# Substitutions in a nanobody directed at a Rhizobium DUF6894 protein

The target was a DUF6894 domain-containing protein from an unclassified Rhizobium.

Target sequence: MPIYFLHIRHSDSVDEDLEGASFDTLDEATSNAAGALRELVAQNLRAARQIDIYGIEITDPTGAVVASVSVEDAVLRELYQKDR

Starting nanobody, numbered sequentially along the chain: QVQLVESGGGSVQAGGSLRLSCAASGNTFGLLAMGWFRQAPGKEREGVAALLIFFNRTYYADSVKGRFTVSLDNAKNTVYLQMNSLKPEDTALYYCAAAERRGRYSQLSPEQYDYWGQGTQVTVSA

Co-folded model of the target and the binder:
């Protein structure tokens, strides 16, 4: 099973995932990242905090970026693009 | 600003089971991880199990894989450690810890954790 690293991007910094996790597929890693972003955004909104999280960048063990999930894609696009 | 209170420790014979609980209270917004650490007399504190709250990802020390399970009741802000097939070597003071930030180290690294409980004793007799 491939290992992916899910890094959280903020406006001025990155929370680097140094351990990574195994996923059956890249689609599963991407879905995990999207779910985490939705929960992080919801928590910030409930606390009345400004959201400075841009998304999650997914890398493989070589450091190559294999996917990214933006807050726009994970949160806003799902809300406004249903059944078009 | 976060208080952590462990419970569920005690004495058990080898092969037995215990379930530890850790309730988080106070300003728990922003917590990204919760985990369990242990320290036996004369030894360094070591990571046992950790959970990344929003990612639902778990990590275990090799010495406890297959025997221990960490889980979270998000509604109660409570993390559990189910410990099965206990061995005398598992005897230690067990600490709950929580982190607002993830570090550049493994999730079982104490340096990553911001808040700590007082500990609950687990004693496993032969």
């Amino acid at each position: 099973m491939p290992i992916y690293f899910l890094h959280i991007r903020h406006s001025d910094s990155v929370d680097e995932d140094l351990e990574g996790a195994s996923f059956d597929t890249l689609d599963e890693a991407t879905s995990n990242a999207a779910g985490a972003l939705r929960e992080l955004v919801a928590q910030n909104l409930r606390a009345a905090r400004q959201i400075d999280i841009y998304g999650i960048e997914i890398t493989d063990p070589t450091g190559a970026v294999v996917a990214s999930v933006s807050v726009e894609d994970a949160v806003l696009r799902e809300l406004y693009q249903k059944d078009r | 600003q976060v208080q952590l209170v462990e419970s569920g420790g005690g004495s058990v014979q080898a092969g037995g089971s215990l379930r530890l609980s850790c309730a988080a209270s106070g300003n728990t917004f922003g917590l990204l991880a919760m985990g369990w650490f242990r320290q036996a007399p004369g030894k360094e504190r070591e990571g046992v199990a950790a959970l990344l709250i929003f990612f639902n990802r778990t990590y275990y020390a090799d010495s406890v894989k297959g025997r221990f399970t960490v889980s979270l009741d998000n509604a109660k802000n409570t993390v559990y450690l189910q410990m099965n097939s206990l061995k005398p070597e598992d005897t230690a003071l067990y600490y709950c810890a929580a982190a607002e930030r993830r570090g550049r180290y493994s999730q079982l690294s104490p340096e990553q954790y911001d808040y700590w409980g007082q500990g609950t004793q687990v004693t496993v007799s032969a």

All structures and binding outcomes described here were predicted by computation rather than measured.

## 1. F55W/R57A/Y59R

For F55W/R57A/Y59R, predicted binding was far weaker than for the starting design, which remained the incumbent. In CDR2, Phe55 had nestled among the target's hydrophobic Leu6, Ile8, Ala36 and Ile56. Arg57 had formed a salt bridge with target Asp17, and Tyr59 had rested against target Glu19. The variant could not be placed reliably, so crowding by tryptophan and loss of the charge pair were only possible explanations.

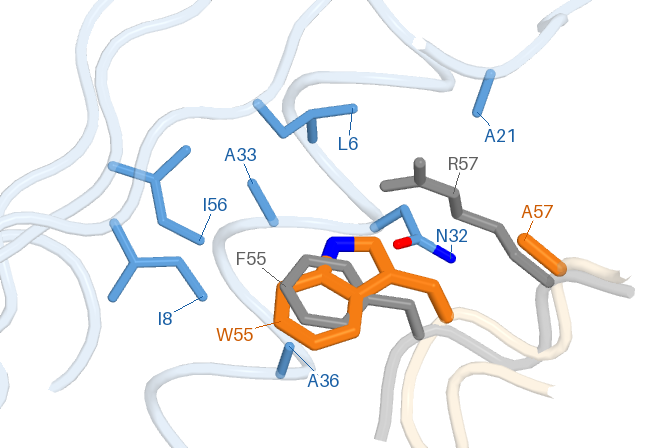
F55W/R57A near target Leu6, Ile8, Ala36 and Ile56, with old side chains gray, new ones orange and target residues blue. The close-ups each come from a single predicted structure, whose polar contacts are dashed; only those that persist from model to model count as bonds in the text.

## 2. F29M/R57K/S106G

The F29M/R57K/S106G variant was predicted to bind much less well and gave no dependable pose. Phe29 in CDR1 had lain against target Gln43, while Ser106 in CDR3 had only grazed target Glu19. Lysine kept the charge of Arg57 but lacked its broad guanidinium group, which had engaged both Asp17 and the Gly20 backbone of the target. No single substitution could be blamed.

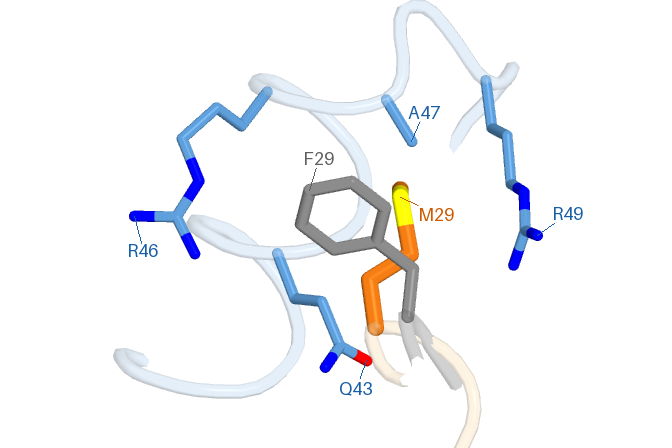
F29M laid onto the earlier pose, near target Gln43 and Arg46.

## 3. Y105F

When Y105F was examined, the prediction was a loss relative to the incumbent. The substitution removed just a hydroxyl from a CDR3 residue in marginal contact with target Leu18, yet the binding mode became uncertain. The contacts did not explain this result.

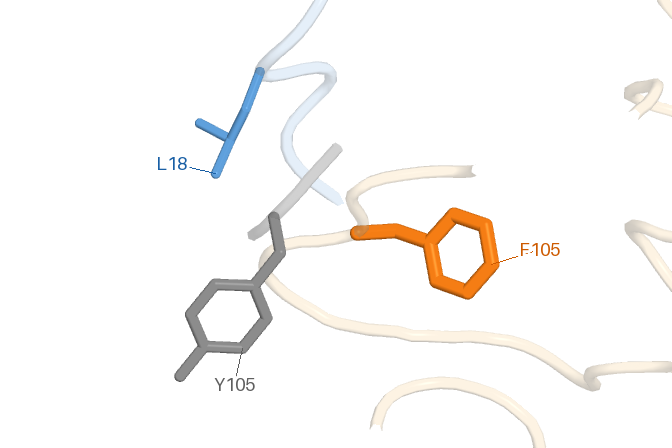
Y105F laid onto the earlier pose, beside target Leu18.

## 4. F29E/L52R/F54N

Introducing F29E/L52R/F54N greatly increased predicted affinity, and this variant became the incumbent. Where Phe29 had simply leaned on target Gln43, Glu29 made a backbone hydrogen bond to it and a salt bridge with target Arg46. In CDR2, Leu52 had lacked a lasting partner, whereas Arg52 reached the target's Asp17 and Leu6 backbone. Asn54 retained the contacts of Phe54 with target Glu39 and Leu40, gave up Ala36, and hydrogen-bonded to Gln43.

The pose shifted as well. Binder Arg57 left target Asp17 for Phe23 and the Ser22 backbone, and binder Leu31 gained a backbone hydrogen bond to target Gln43. Better matching of charged and polar groups probably underlay the gain, although the individual contributions were not separated.

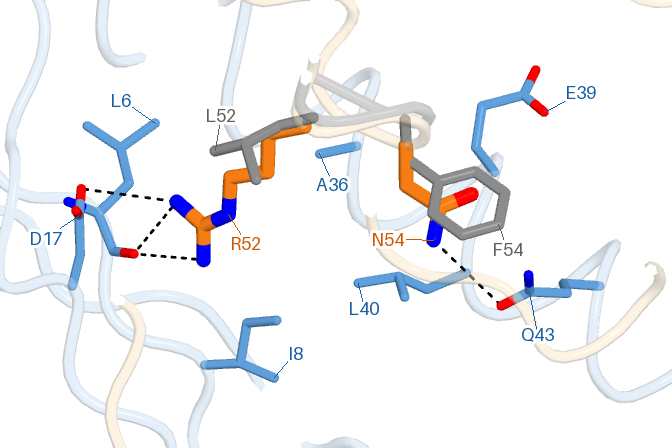
F54N/L52R near target Leu6, Asp17, Glu39, Leu40 and Gln43.

## 5. R52L/R102L/R104H

With R52L/R102L/R104H in place, modelled binding was far weaker than for the incumbent. The binder's Arg52, Arg102 and Arg104 had paired with target Asp17, Asp15 and Glu16, respectively. Leu52 found no stable partner and His104 merely brushed target Leu18. Leu102 lay along target Ile8 and Asp15 to Asp17 but could not offset their negative charge. Although binder Arg57 returned to Asp17 in a shifted pose, the outcome suggested that this acidic stretch favored basic partners.

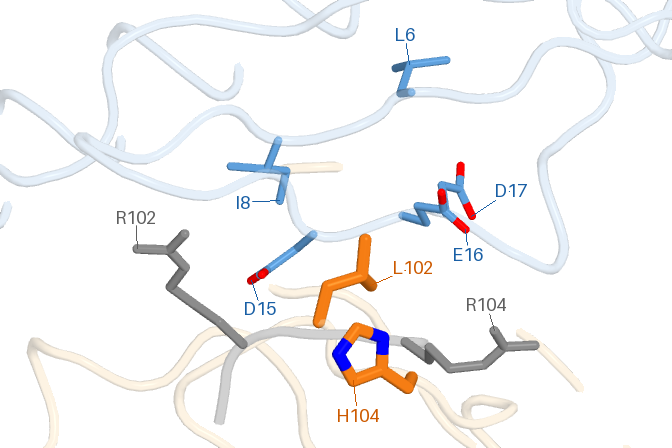
R102L/R104H near target Asp15, Glu16 and Asp17, with the old binder laid onto the new pose.

## 6. R102M

As for R102M alone, the binder was predicted to bind less well. Arg102 had hydrogen-bonded to target His10 and Ser13 besides pairing with Asp15, whereas neutral methionine only rested against Asp15. Binder Gly103 also lost its backbone hydrogen bond to that aspartate. The likely cost was a polar patch left without a replacement partner.

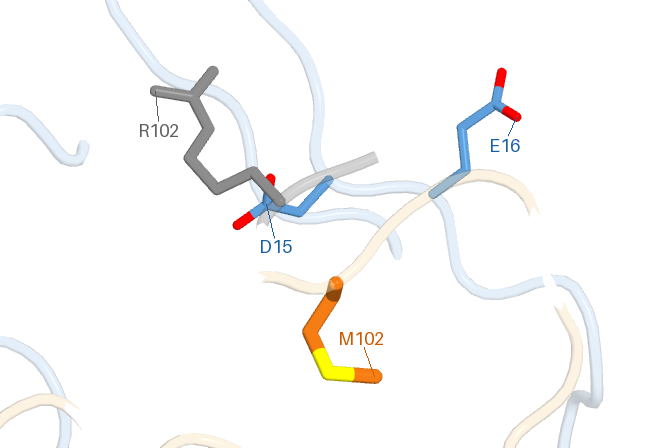
R102M near target Asp15 and Glu16, with the old binder laid onto the new pose.

## 7. R57W

The R57W variant was expected to bind far more weakly, and no reliable complex emerged. Arg57 had hydrogen-bonded to the backbone of target Ser22 while lying against Phe23 and Asn32. A rigid, bulky indole presumably could not reproduce the fit of that flexible chain and its polar tip.

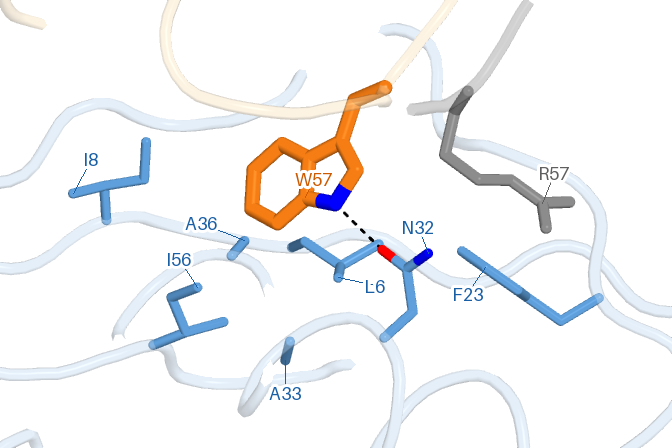
R57W near target Phe23, Asn32 and Ala36.

## 8. N54F/Y105R/S106G

Evaluation of N54F/Y105R/S106G predicted a large loss against the incumbent. Phe54 recovered contact with target Ala36 but could not hydrogen-bond to Gln43. Tyr105 had paired its backbone with those of target Glu16 and Leu18, whereas Arg105 scarcely reached Leu18. Gly106 lacked the hydrogen bond from Ser106 to target Glu19, and binder Glu29 lost its salt bridge. Since backbone bonds need no particular side chain, their loss suggested that CDR3 had moved.

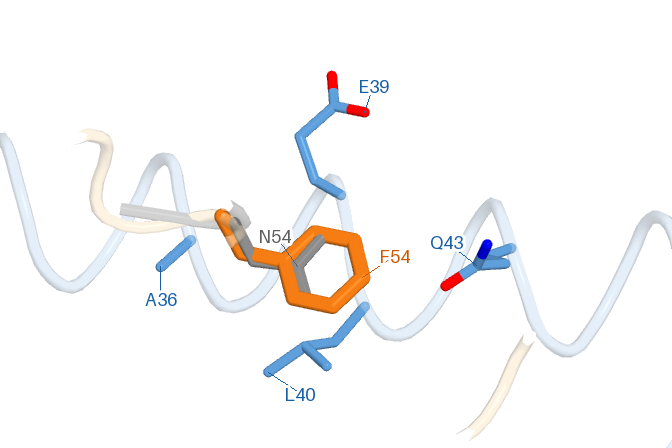
N54F near target Ala36, Glu39, Leu40 and Gln43.

## 9. N54Y/Y59E/R102N

Introducing N54Y/Y59E/R102N sharply decreased predicted affinity and left the pose unresolved. Tyr54 put a large ring where a small amide had bonded to target Gln43. Glu59 brought negative charge to a position beside target Glu19, and Asn102 lacked the charge that had paired with target Asp15. Any of these could have contributed.

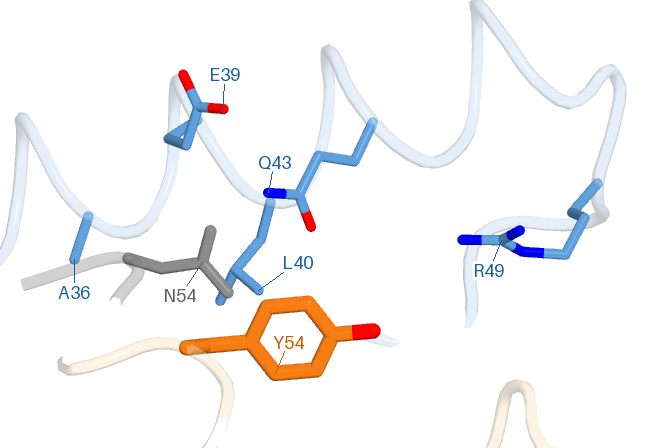
N54Y near target Glu39, Leu40 and Gln43.

## 10. E29S/L31I/N54F

With E29S/L31I/N54F in place, computed binding was much weaker. Ser29 kept the backbone hydrogen bond to target Gln43 but could not form a salt bridge with Arg46. The branched Ile31 lost the backbone bond that Leu31 had made to Gln43, and Phe54 again traded a hydrogen bond for nonpolar contact. Together, these losses suggested that polar anchoring along this target helix mattered more than aromatic coverage.

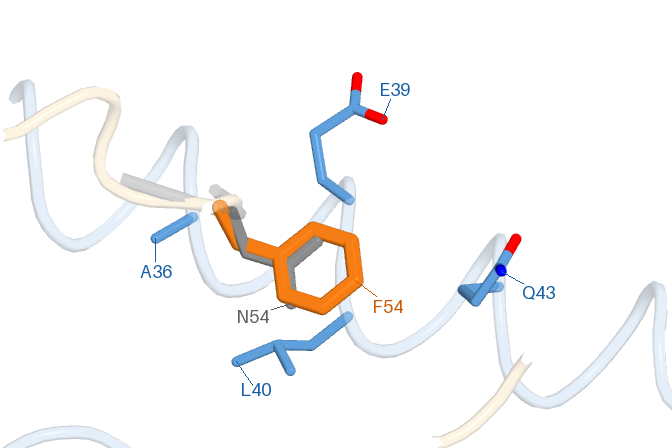
N54F beside target Ala36, Glu39, Leu40 and Gln43.

## 11. Q107K

As for Q107K, predicted binding ended up weaker. In CDR3, Lys107 preserved the side-chain contact and backbone hydrogen bond of Gln107 with target Glu19, and added a salt bridge with Asp15. The only contact lost was between binder Arg57 and target Asn32. These changes did not readily explain the outcome, but showed that an extra charge pair need not help.

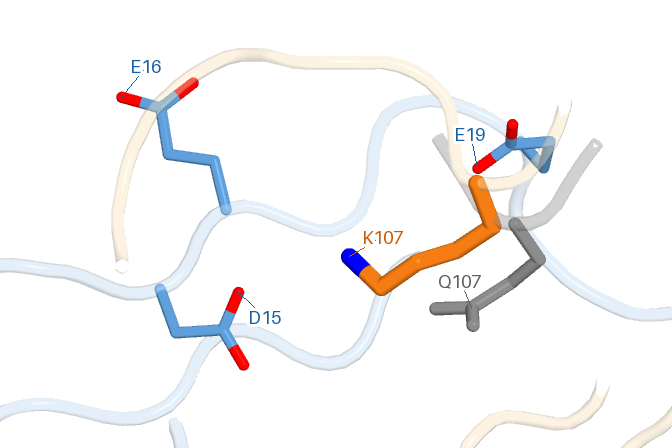
Q107K near target Asp15, Glu16 and Glu19.

## 12. R52L/F55H/R57F

The R52L/F55H/R57F variant was predicted to bind far worse, with no credible placement on the target. Leu52 and Phe57 lacked the guanidinium groups that had bonded to the target's Asp17 and its Leu6 and Ser22 backbones. Histidine was smaller and more polar than Phe55, probably a poor match for the hydrophobic site around target Ile8 and Ile56.

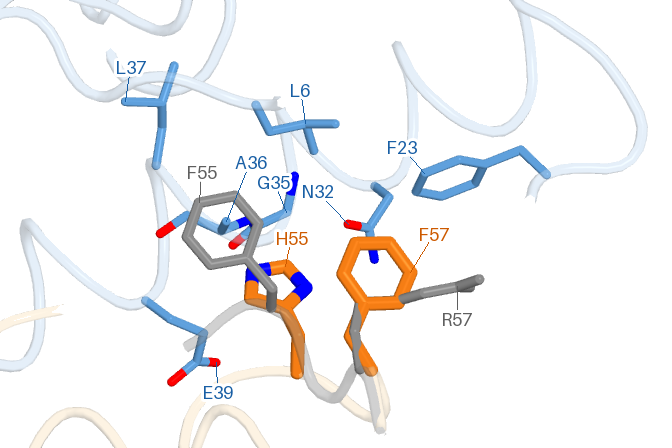
F55H/R57F laid onto the earlier pose, near target Leu6, Phe23, Asn32 and Ala36.

## 13. Q107P

For Q107P, the calculation gave a gain in binding, and the variant became the incumbent. Pro107 stayed against target Glu19 but, having no backbone NH, gave up the hydrogen bond of Gln107. Binder Ser106 also lost its bond to Glu19. The contacts alone therefore did not account for the gain. Proline may have stiffened CDR3 in a shape suited to the target.

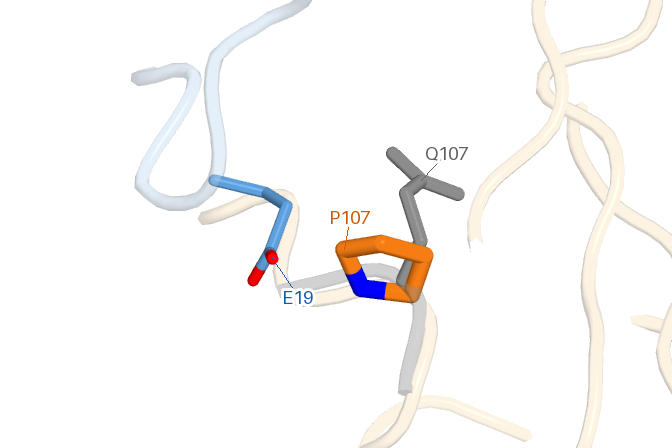
Q107P beside target Glu19.

## 14. R102L/R104N/Y105R

Introducing R102L/R104N/Y105R greatly reduced expected affinity. Leu102 made only a backbone hydrogen bond to target Asp15, and Asn104 touched target Glu16 without the former salt bridge. Arg105 again lost the backbone pairing with target Glu16 and Leu18, so its charge evidently did not replace those removed. In CDR1, Glu29 and Leu31 also lost their bonds to target Gln43, suggesting that the disturbance spread across the interface.

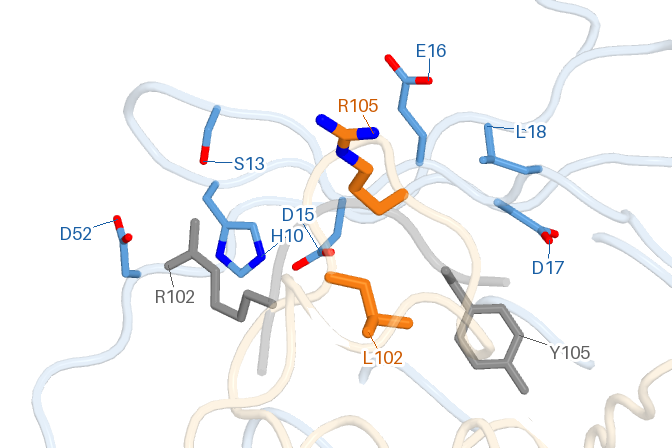
R102L/Y105R near target His10, Asp15, Glu16 and Leu18.

## 15. L32F/R52A/P107E

With L32F/R52A/P107E in place, predicted binding fell far below that of the incumbent. Position 32 in CDR1 remained peripheral, brushing target Ile8 instead of Leu40 and Gln43. Ala52 was too short to keep the arginine's bonds to target Asp17 and Leu6. Glu107 placed a carboxylate near target Asp17 and Glu19, so repulsion probably compounded the loss of the salt bridge.

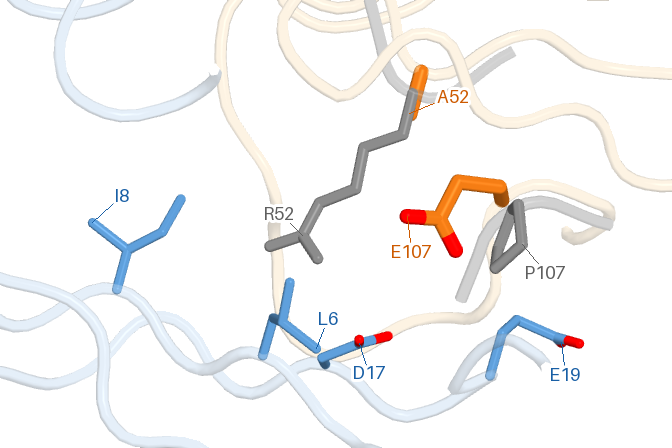
R52A/P107E near target Leu6, Asp17 and Glu19.

## 16. R52E/F55Y/R102Q

As for R52E/F55Y/R102Q, the binder was predicted to bind far more weakly, and its position was uncertain. Glu52 reversed the charge that had faced target Asp17, and Gln102 removed the one facing target Asp15. Tyr55 added a hydroxyl to a ring that had sat in a hydrophobic site. Each was a plausible liability, but none was isolated.

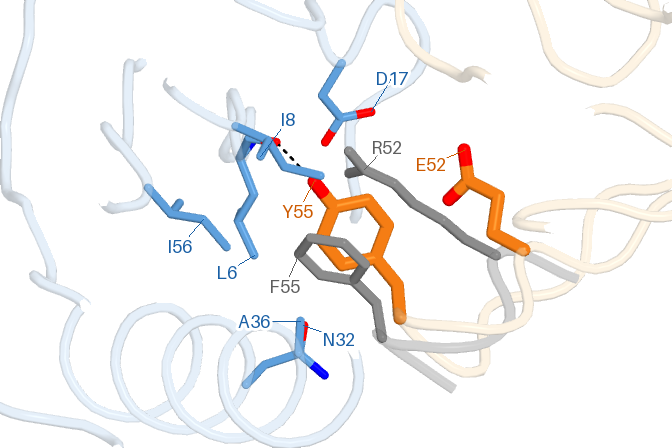
F55Y/R52E near target Leu6, Ile8, Asp17 and Ile56.

## 17. R102M/G103R/Y105F

The R102M/G103R/Y105F variant was predicted to bind better and became the incumbent. Met102 hardly contacted target Asp15, but the binder's neighboring Arg101 took over from Arg102 at target His10, Ser13 and Asp15. Arg103 kept the backbone pairing of Gly103 with target Glu16, though not its bond to Asp15. Phe105 retained the backbone bonds to target Glu16 and Leu18 and also lay against Asp17 and Glu19.

R102M and Y105F had each been unfavorable alone in earlier incumbents. Their effects thus appeared to depend on context, perhaps because the loop now presented another arginine to the same patch. The gain could not be assigned to G103R alone.

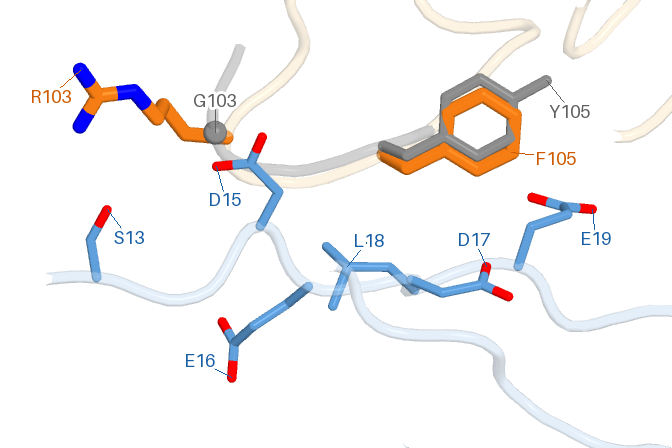
Y105F/G103R near target Asp15, Glu16, Asp17, Leu18 and Glu19.

## 18. G30L/R52K/R104G

Examination of G30L/R52K/R104G indicated a large predicted loss, and the incumbent was retained. In CDR1, Leu30 reached target Gln43, Asn44, Ala47 and Arg49, far more surface than glycine had covered. Lys52 kept the salt bridge with target Asp17 but not the hydrogen bond to the Leu6 backbone. Gly104 lost the salt bridge with target Glu16, and binder Arg103 and Phe105 lost their backbone pairing with it. The added packing apparently could not compensate for these polar losses.

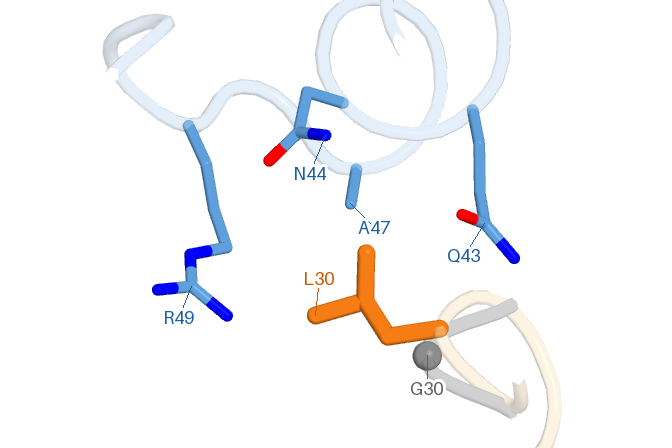
G30L near target Gln43, Asn44, Ala47 and Arg49.

## 19. G30N/L31I/Y59W

Introducing G30N/L31I/Y59W markedly lowered predicted affinity and yielded no trustworthy pose. Gly30 had only skimmed target Gln43 and Arg49, but replacing it and Leu31 may have altered the CDR1 backbone that bonded to Gln43. Tryptophan also enlarged the ring lying against target Glu19. The cause remained unresolved.

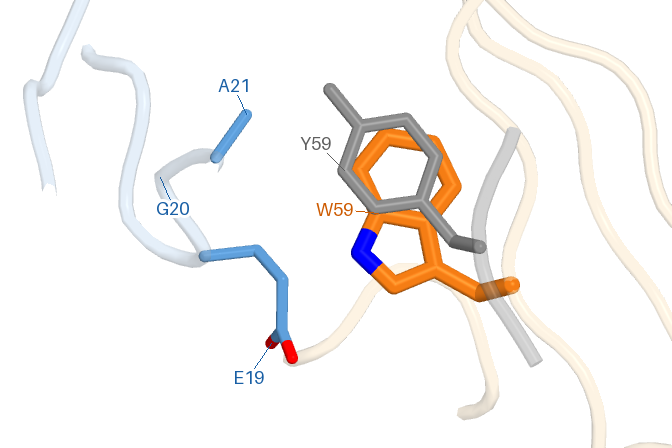
Y59W near target Glu19, Gly20 and Ala21.

## The final design

The best design overall was variant 17, which carried F29E/L52R/F54N/R102M/G103R/Y105F/Q107P. It was predicted to bind far better than the starting nanobody, with a confidently modelled interface.

Final sequence: QVQLVESGGGSVQAGGSLRLSCAASGNTEGLLAMGWFRQAPGKEREGVAALRINFNRTYYADSVKGRFTVSLDNAKNTVYLQMNSLKPEDTALYYCAAAERMRRFSPLSPEQYDYWGQGTQVTVSA

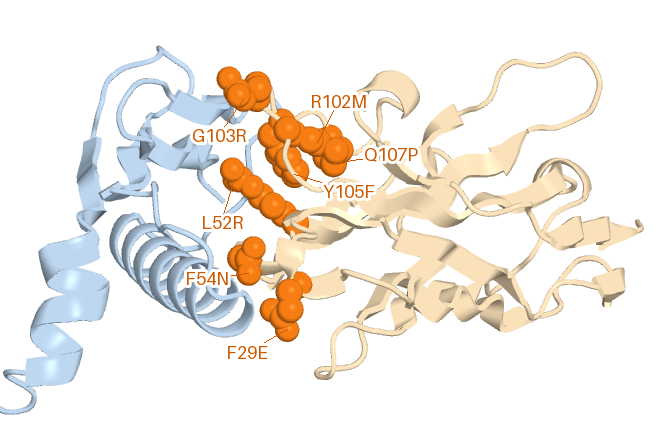
The final complex, with the target pale blue, the binder pale orange and side chains that differ from the start as orange spheres.

## What the target favored in a binder

The predictions favored a hydrophobic anchor flanked by well-placed polar groups. Binder Phe55 occupied the site formed by target Leu6, Ile8, Ala36 and Ile56. Along the target helix, the preferred combination was an acidic Glu29 facing target Arg46, backbone bonds from binder positions 29 and 31 to target Gln43, and a small polar Asn54.

The target's acidic stretch called for arginines in the binder: at 52 for Asp17, at 104 for Glu16, and at 101 or 102 for Asp15, His10 and Ser13. Binder Arg57 suited the target's Ser22 backbone and Phe23. An aromatic residue at binder position 105 accompanied backbone pairing with target Glu16 and Leu18, while binder Tyr59 and Pro107 rested against target Glu19.

The predictions disfavored removing these arginines without a replacement, placing carboxylates near target Asp17 or Glu19, exchanging Phe55 for a larger or more polar ring, and returning an aromatic to position 54. Most of this evidence came from combined substitutions. The single ones spoke directly for proline over glutamine or lysine at 107, and against tryptophan at 57.